# Tuning a helical minibinder for a bdelloid SmpA/OmlA domain protein

The target is a lipoprotein SmpA/OmlA domain-containing protein from bdelloid rotifers, and the sequence used may represent just one of its domains.

Target sequence: MKRCLSVFIILFTEISYSFLTCKMSSNNLETSSSTYLRLKNERGHWNNQERNPAIDNFDGERHKAMIELQKHLGQPNASADEIQRLMGTPTKILDKPDLVLEHEFRRTNDNYTYPNDAKIWIYEWRGFHDYVYFVVSKDNKVIQSDWYYAYE

The starting design, a 67-residue minibinder with two helices: MTKLEILQRVFELQQEIEEDLKEAIYELKAAGASQKTIDYLVRILKELIRAMTRTQEDIAEEREKQK

Modelled complex:
Amino acid sequence: MKRCLSVFIILFTEISYSFLTCKMSSNNLETSSSTYLRLKNERGHWNNQERNPAIDNFDGERHKAMIELQKHLGQPNASADEIQRLMGTPTKILDKPDLVLEHEFRRTNDNYTYPNDAKIWIYEWRGFHDYVYFVVSKDNKVIQSDWYYAYE
Amino acid sequence: MTKLEILQRVFELQQEIEEDLKEAIYELKAAGASQKTIDYLVRILKELIRAMTRTQEDIAEEREKQK
């Protein structure tokens, strides 16, 4: 009896902790979406406007929101419908990687082959060379996602 | 010309060079250039893009001085 009770308490504590962690992650995702969508069309120094720290800064509001969004939405087999819901329309959609992205893909995998009929959804953070991308299958599922930073 | 005008002209030239370099790389790919040659040119393209980013930062800094 005493050992069974102890095991039950340990398991219940682990389950409760996992539930609270999952709920906190869901709240962060929806908050990040709200922040991103509010800032999505604002322009800053990288778009020939005055500096706007919320847009322009590394670890500013927009950057932090996009990091959280990419972390959750960029998982293999995630639904691209959720990307559209939480981030809206991509800045641009490519039918195949451009020269820079193709080079990045091959840098990490010598045998990289771009999937047939996949699209690349690009969400620009700032300017035209700092962005998140999602490779989206014809079945509307994420194949891969990452950041590209031109300046590093 | 002012410093800001010079920097803006530099950025415009960099944009022109970026487009021309992309077109040249695509033509070389179509002509069967080696992957080693293509990779070398794409690394140059990436360095140009970094320089363009620095030029945009210099423009923003110059605009702040004029406020």

The site on the target has a helical part, including Leu99, Val100, Glu102, His103, Glu104 and Arg106, and a loop part, including His45, Trp46, Glu50, Arg51, Phe128, His129, Ala150 and Tyr151.

All structures and binding outcomes here come from prediction, and none has been measured. Mutations are always in the binder. Each mutant is made from and compared with the running best, initially the starting design.

## Aspartate 39 to proline, leucine 45 to aspartate, arginine 50 to serine

These three mutations in helix 2 are predicted to weaken binding greatly, and the mutant cannot be placed reliably on the target. Asp39 had formed a salt bridge with target Arg106, Leu45 had rested against target Leu99 and Val100, and Arg50 had hydrogen-bonded to the backbone of target Ala150. A helix-breaking proline, a charge facing nonpolar residues or the shorter serine could each be responsible.

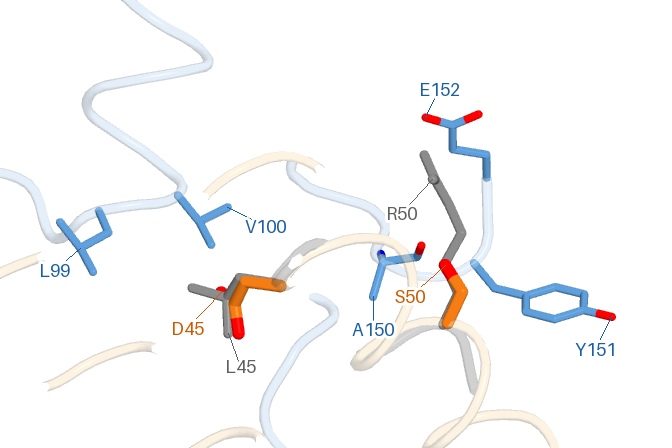
Arginine 50 to serine and leucine 45 to aspartate, overlaid on the earlier pose near target Leu99, Val100 and Ala150, with old side chains gray, new ones orange and target residues blue. Only one of the repeated predictions is pictured each time, with dashes for its possible hydrogen bonds; some don't hold up in repeat predictions, and the text doesn't count them.

## Tyrosine 26 to tryptophan, glutamine 56 to isoleucine

The predicted effect is neutral, so the pair is not kept. In helix 1, Trp26 covers target Leu99 as tyrosine did. In helix 2, Ile56 gives up a hydrogen bond to the backbone of target Trp46 but lies against both Trp46 and His45, perhaps an even trade.

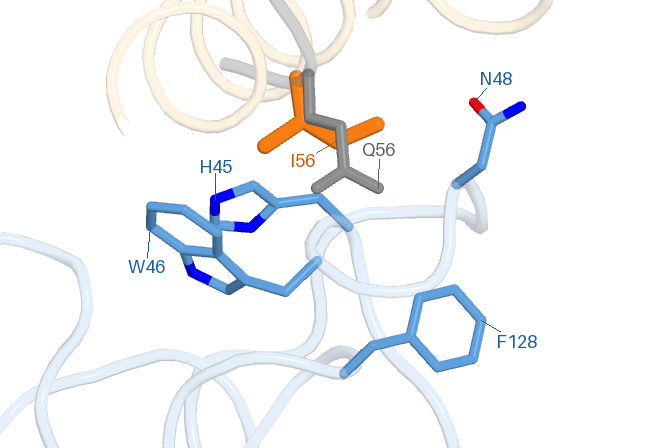
Glutamine 56 to isoleucine, with target His45 and Trp46.

## Lysine 29 to asparagine

This mutant is a poorer predicted binder. Lys29, in helix 1, forms a salt bridge with target Glu102. Asparagine makes no lasting contact, probably because it lacks lysine's reach and charge.

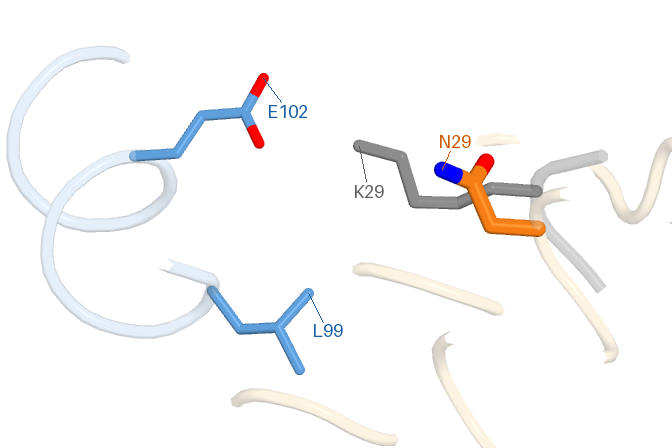
Lysine 29 to asparagine, with target Leu99 and Glu102.

## Lysine 22 to glutamate

Reversing this helix 1 charge leaves predicted binding essentially unchanged, and the starting design stays. Lys22 leans on target Leu99, whereas glutamate only grazes it. Neither has a charged partner on the target, which may explain the indifference.

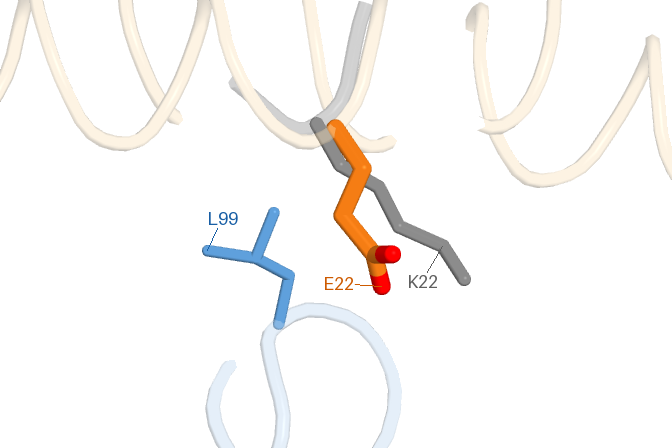
Lysine 22 to glutamate, beside target Leu99.

## Threonine 53 to alanine

This mutation is predicted to strengthen binding, and the mutant becomes the running best. Thr53, in helix 2, sat against target Trp46 and Tyr151. Ala53 keeps the Tyr151 contact, adds target His129 and hydrogen-bonds to Trp46 through its own backbone. Binder Ile49 also shifts from target His129 to Phe128. The smaller, helix-favoring side chain probably lets the helix settle closer among these rings.

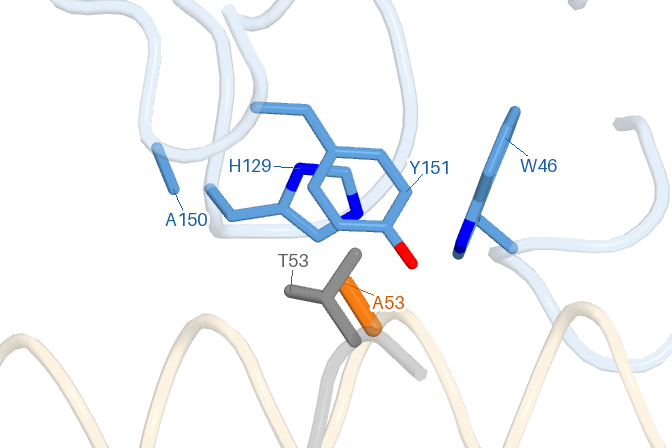
Threonine 53 to alanine, with target Trp46, His129 and Tyr151.

## Alanine 60 to glutamine

The predicted effect is negative. Like alanine, Gln60 in helix 2 touches target His45 and Arg51, but the backbone hydrogen bond from binder Ala53 to target Trp46 disappears. The extra bulk may nudge the helix out of its close fit.

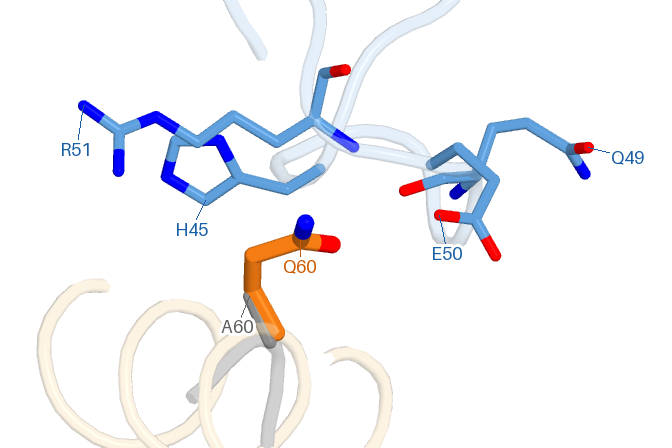
Alanine 60 to glutamine, with target His45 and Arg51.

## Leucine 45 to lysine, glutamate 61 to methionine, glutamate 64 to asparagine

This helix 2 mutant is a far poorer predicted binder, with no dependable binding mode. Leu45 had packed against target Leu99, while both glutamates only brushed target Arg51. Placing a charge at nonpolar position 45 is again a suspect, although removing two acids near an arginine may also matter.

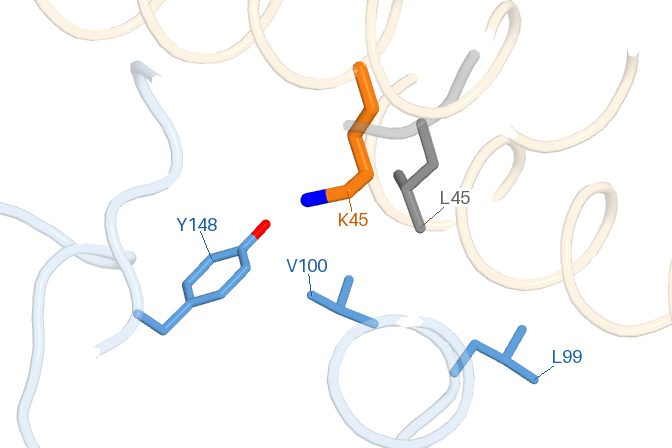
Leucine 45 to lysine, with target Leu99, Val100 and Tyr148.

## Aspartate 39 to glutamine

This single mutation in helix 2 is predicted to diminish binding sharply. Gln39 still rests on target His103, but the neutral amide loses the salt bridge to target Arg106. Farther along, binder Ala53 loses its hydrogen bond to target Trp46, suggesting that the charge pair helps position the whole helix.

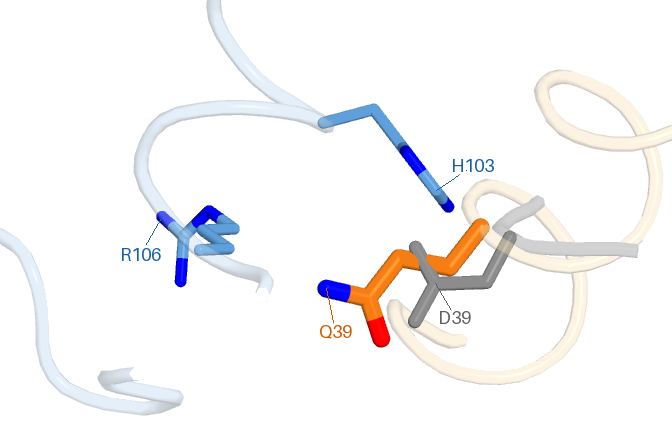
Aspartate 39 to glutamine, with target His103 and Arg106.

## Glutamine 35 to tyrosine

Tyrosine here is predicted to weaken binding. Gln35, early in helix 2, lightly touches target Arg106, and the aromatic ring finds no stable partner. So small a contact change does not fully explain the result.

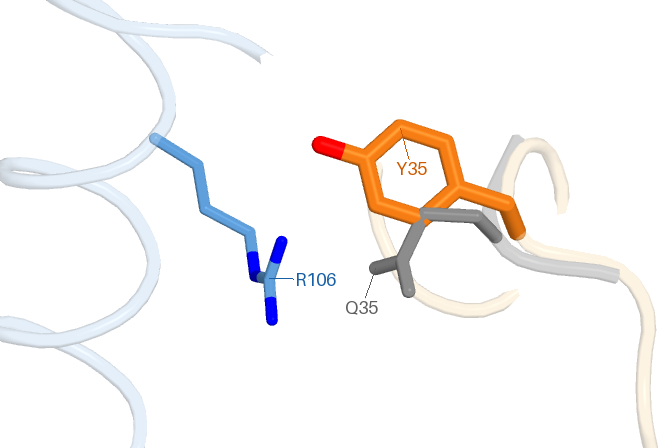
Glutamine 35 to tyrosine, near target Arg106.

## Glutamate 27 to alanine, alanine 53 to proline

Together these give a poorer predicted binder. Position 27, in helix 1, makes no persistent target contact before or after. Pro53 touches target Trp46 and Tyr151 but lacks alanine's backbone hydrogen bond, and binder Ile49 and Met52 leave target Phe128. Proline may distort helix 2, though its effect is not isolated.

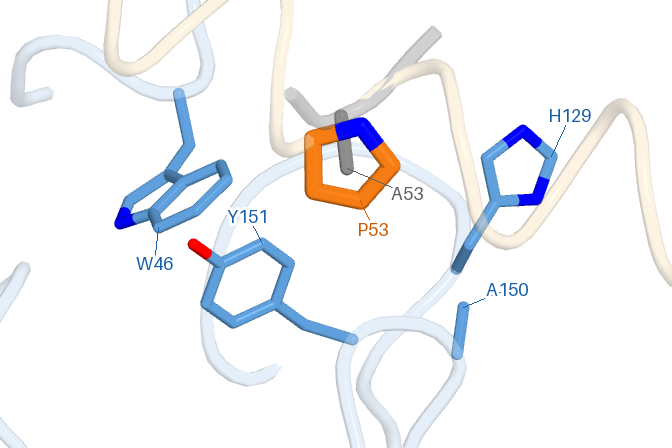
Alanine 53 to proline, with target Trp46, His129 and Tyr151.

## Lysine 22 to arginine, leucine 45 to phenylalanine

For this pair the predicted effect is negative. Arg22 preserves the contact with target Leu99, whereas Phe45 moves from Leu99 to Val100, and binder Lys46 stops packing against target Glu104. Shape may matter at position 45 as well as nonpolar character, but the two mutations cannot be separated.

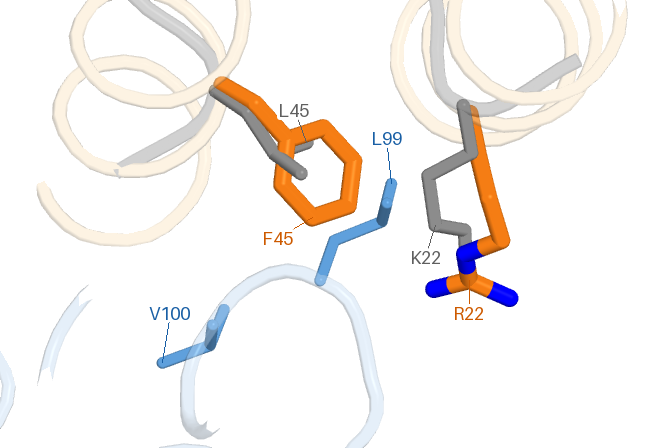
Leucine 45 to phenylalanine and lysine 22 to arginine, with target Leu99 and Val100.

## Glutamate 57 to serine

Shortening this helix 2 residue is predicted to diminish binding. Serine keeps a hydrogen bond to target His45 but loses the salt bridge with target Arg51. Binder Ala53 and Gln56 also lose their hydrogen bonds to target Trp46, so glutamate probably steadies the helix against this loop.

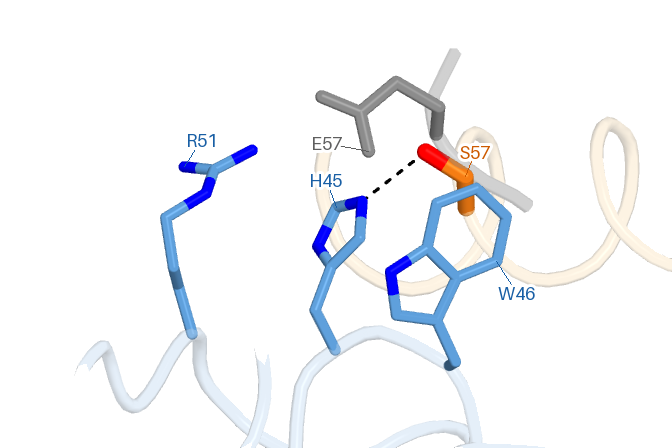
Glutamate 57 to serine, with target His45, Trp46 and Arg51.

## Arginine 54 to lysine, glutamate 64 to aspartate

This helix 2 mutant is a better predicted binder, and both mutations enter the running best. Lys54 lies against target Tyr151, to which arginine had hydrogen-bonded. Asp64 forms a salt bridge with target Arg51, which glutamate only skimmed. The shorter acid may place its charge better, although either mutation could supply the gain.

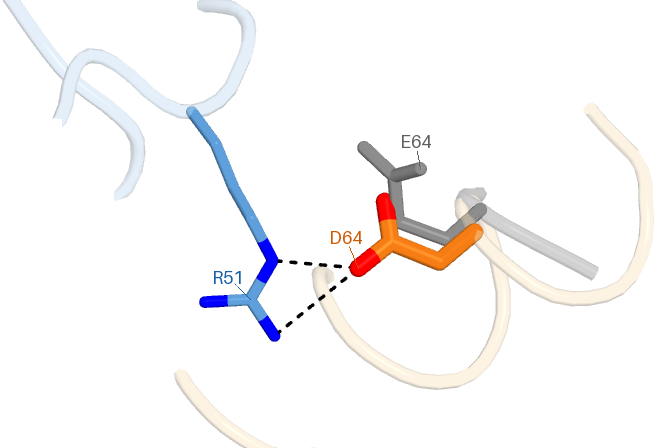
Glutamate 64 to aspartate, with target Arg51.

## Glutamate 57 to glycine, aspartate 64 to threonine

The predicted effect is strongly negative. Both salt bridges to target Arg51 vanish: Gly57 has only faint contact with target His45 and Trp46, and Thr64 with target Glu50. Besides the lost charges, glycine's flexibility may loosen helix 2.

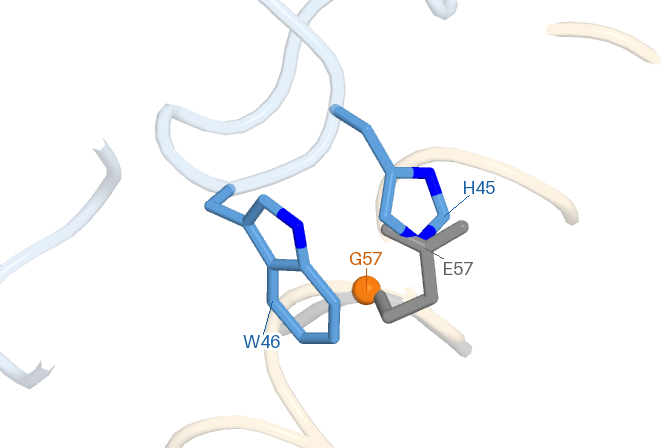
Glutamate 57 to glycine, with target His45 and Trp46 and the old binder overlaid on the new pose.

## Glutamine 35 to asparagine, glutamine 56 to phenylalanine

These mutations are predicted to weaken binding markedly. The shorter Asn35 loses contact with target Arg106. Phe56 meets target His45 and Trp46, but binder positions 53 and 56 both lose their hydrogen bonds to Trp46. Since isoleucine was tolerated at 56 in an earlier mutant, the ring's bulk or the loss at 35 seems likelier to matter than glutamine's hydrogen bond alone.

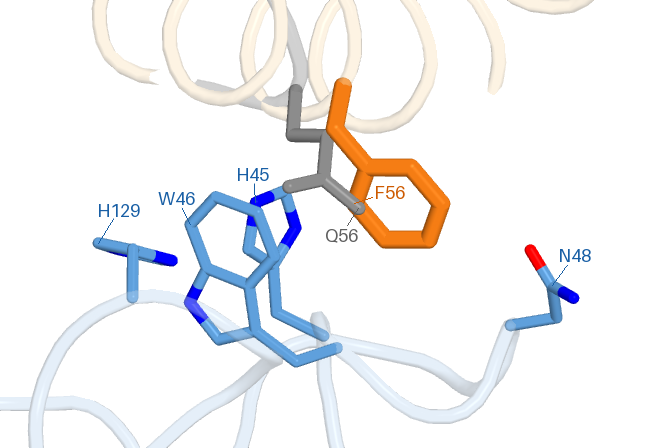
Glutamine 56 to phenylalanine, with target His45 and Trp46.

## Lysine 22 to valine, glutamine 35 to valine, aspartate 64 to tyrosine

The triple mutant is a poorer predicted binder. Val22 maintains contact with target Leu99, but Val35 hardly reaches target Arg106. Tyr64 loses the salt bridge to target Arg51, as does the unchanged binder Glu57. Leaving that arginine unpaired is a plausible cause.

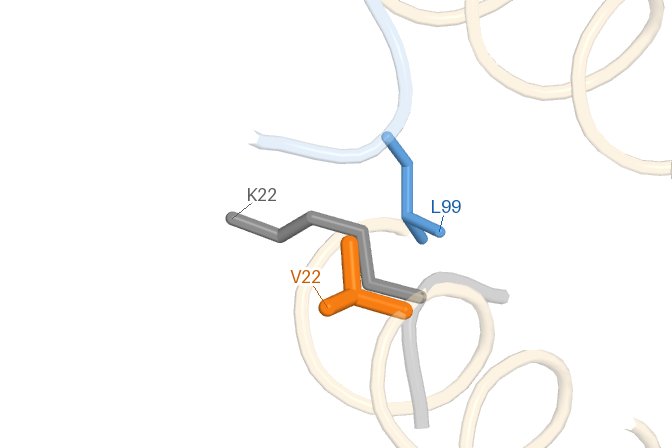
Lysine 22 to valine, beside target Leu99.

## Alanine 31 to glutamine

Predicted binding is about the same, and the mutation is not kept. Neither residue at this helix 1 position engages the target consistently.

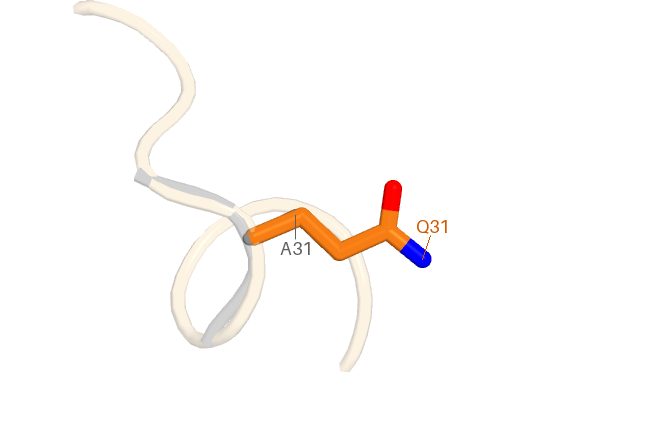
Alanine 31 to glutamine, with no target residue near enough to show.

## Glutamate 18 to lysine, lysine 22 to glutamate, glutamate 61 to aspartate

This combination is predicted to boost binding and becomes the running best. In helix 1, Lys18 packs against target Phe128, which glutamate scarcely touched, and Glu22 rests on target Leu99. In helix 2, Asp61 turns a glancing contact with target Arg51 into a salt bridge, while binder Glu57 leaves Arg51 and hydrogen-bonds to target Tyr151. Glu22 was neutral alone in an earlier background, so the other two mutations are likelier contributors, though neither is isolated.

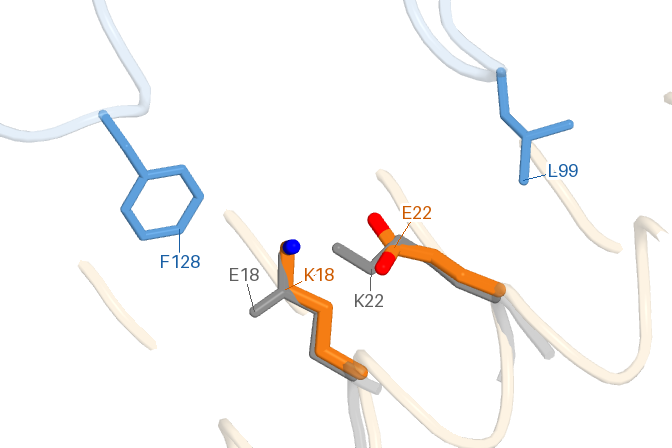
Lysine 22 to glutamate and glutamate 18 to lysine, with target Leu99 and Phe128.

## The resulting design

This last mutant is the best overall, a far better predicted binder than the starting design, with a confidently modelled interface. It carries the new residues Lys18, Glu22, Ala53, Lys54, Asp61 and Asp64.

Final sequence: MTKLEILQRVFELQQEIKEDLEEAIYELKAAGASQKTIDYLVRILKELIRAMAKTQEDIADERDKQK

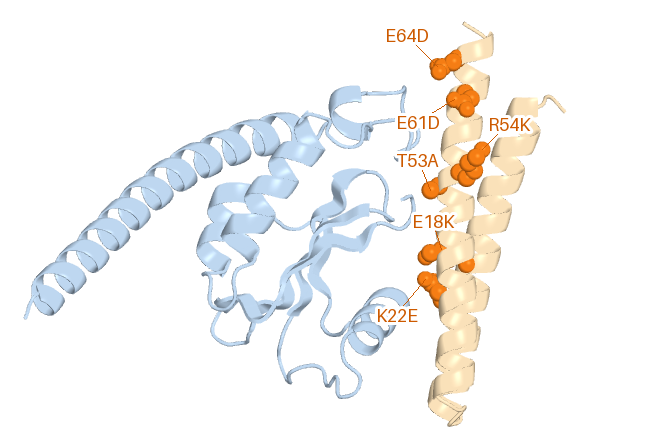
The final complex, with the target pale blue, the binder pale orange and side chains that differ from the start as orange spheres.

## What this target wants from a binder

The predictions favor a helix held by acids at both ends of the site: binder Asp39 against target Arg106, and Asp61 and Asp64 against target Arg51. Glu57 lends support near target Trp46 and Tyr151, and Lys46 pairs with target Glu104.

Between these anchors, they favor nonpolar packing, with binder Ile25, Tyr26, Val42 and Leu45 around target Leu99, and Ile49 and Met52 on target Phe128. Small alanines suit binder positions 53 and 60, where the helix approaches the target's loops. Lysine is preferred over asparagine at 29 and glutamine over tyrosine at 35, while 22 and 31 appear permissive.

The predictions argue against neutralizing the binder's anchoring acids, shortening Glu57 or enlarging Ala60. On the weaker evidence of combined mutations, they also disfavor a charge or ring at 45, phenylalanine at 56, and proline or glycine within helix 2.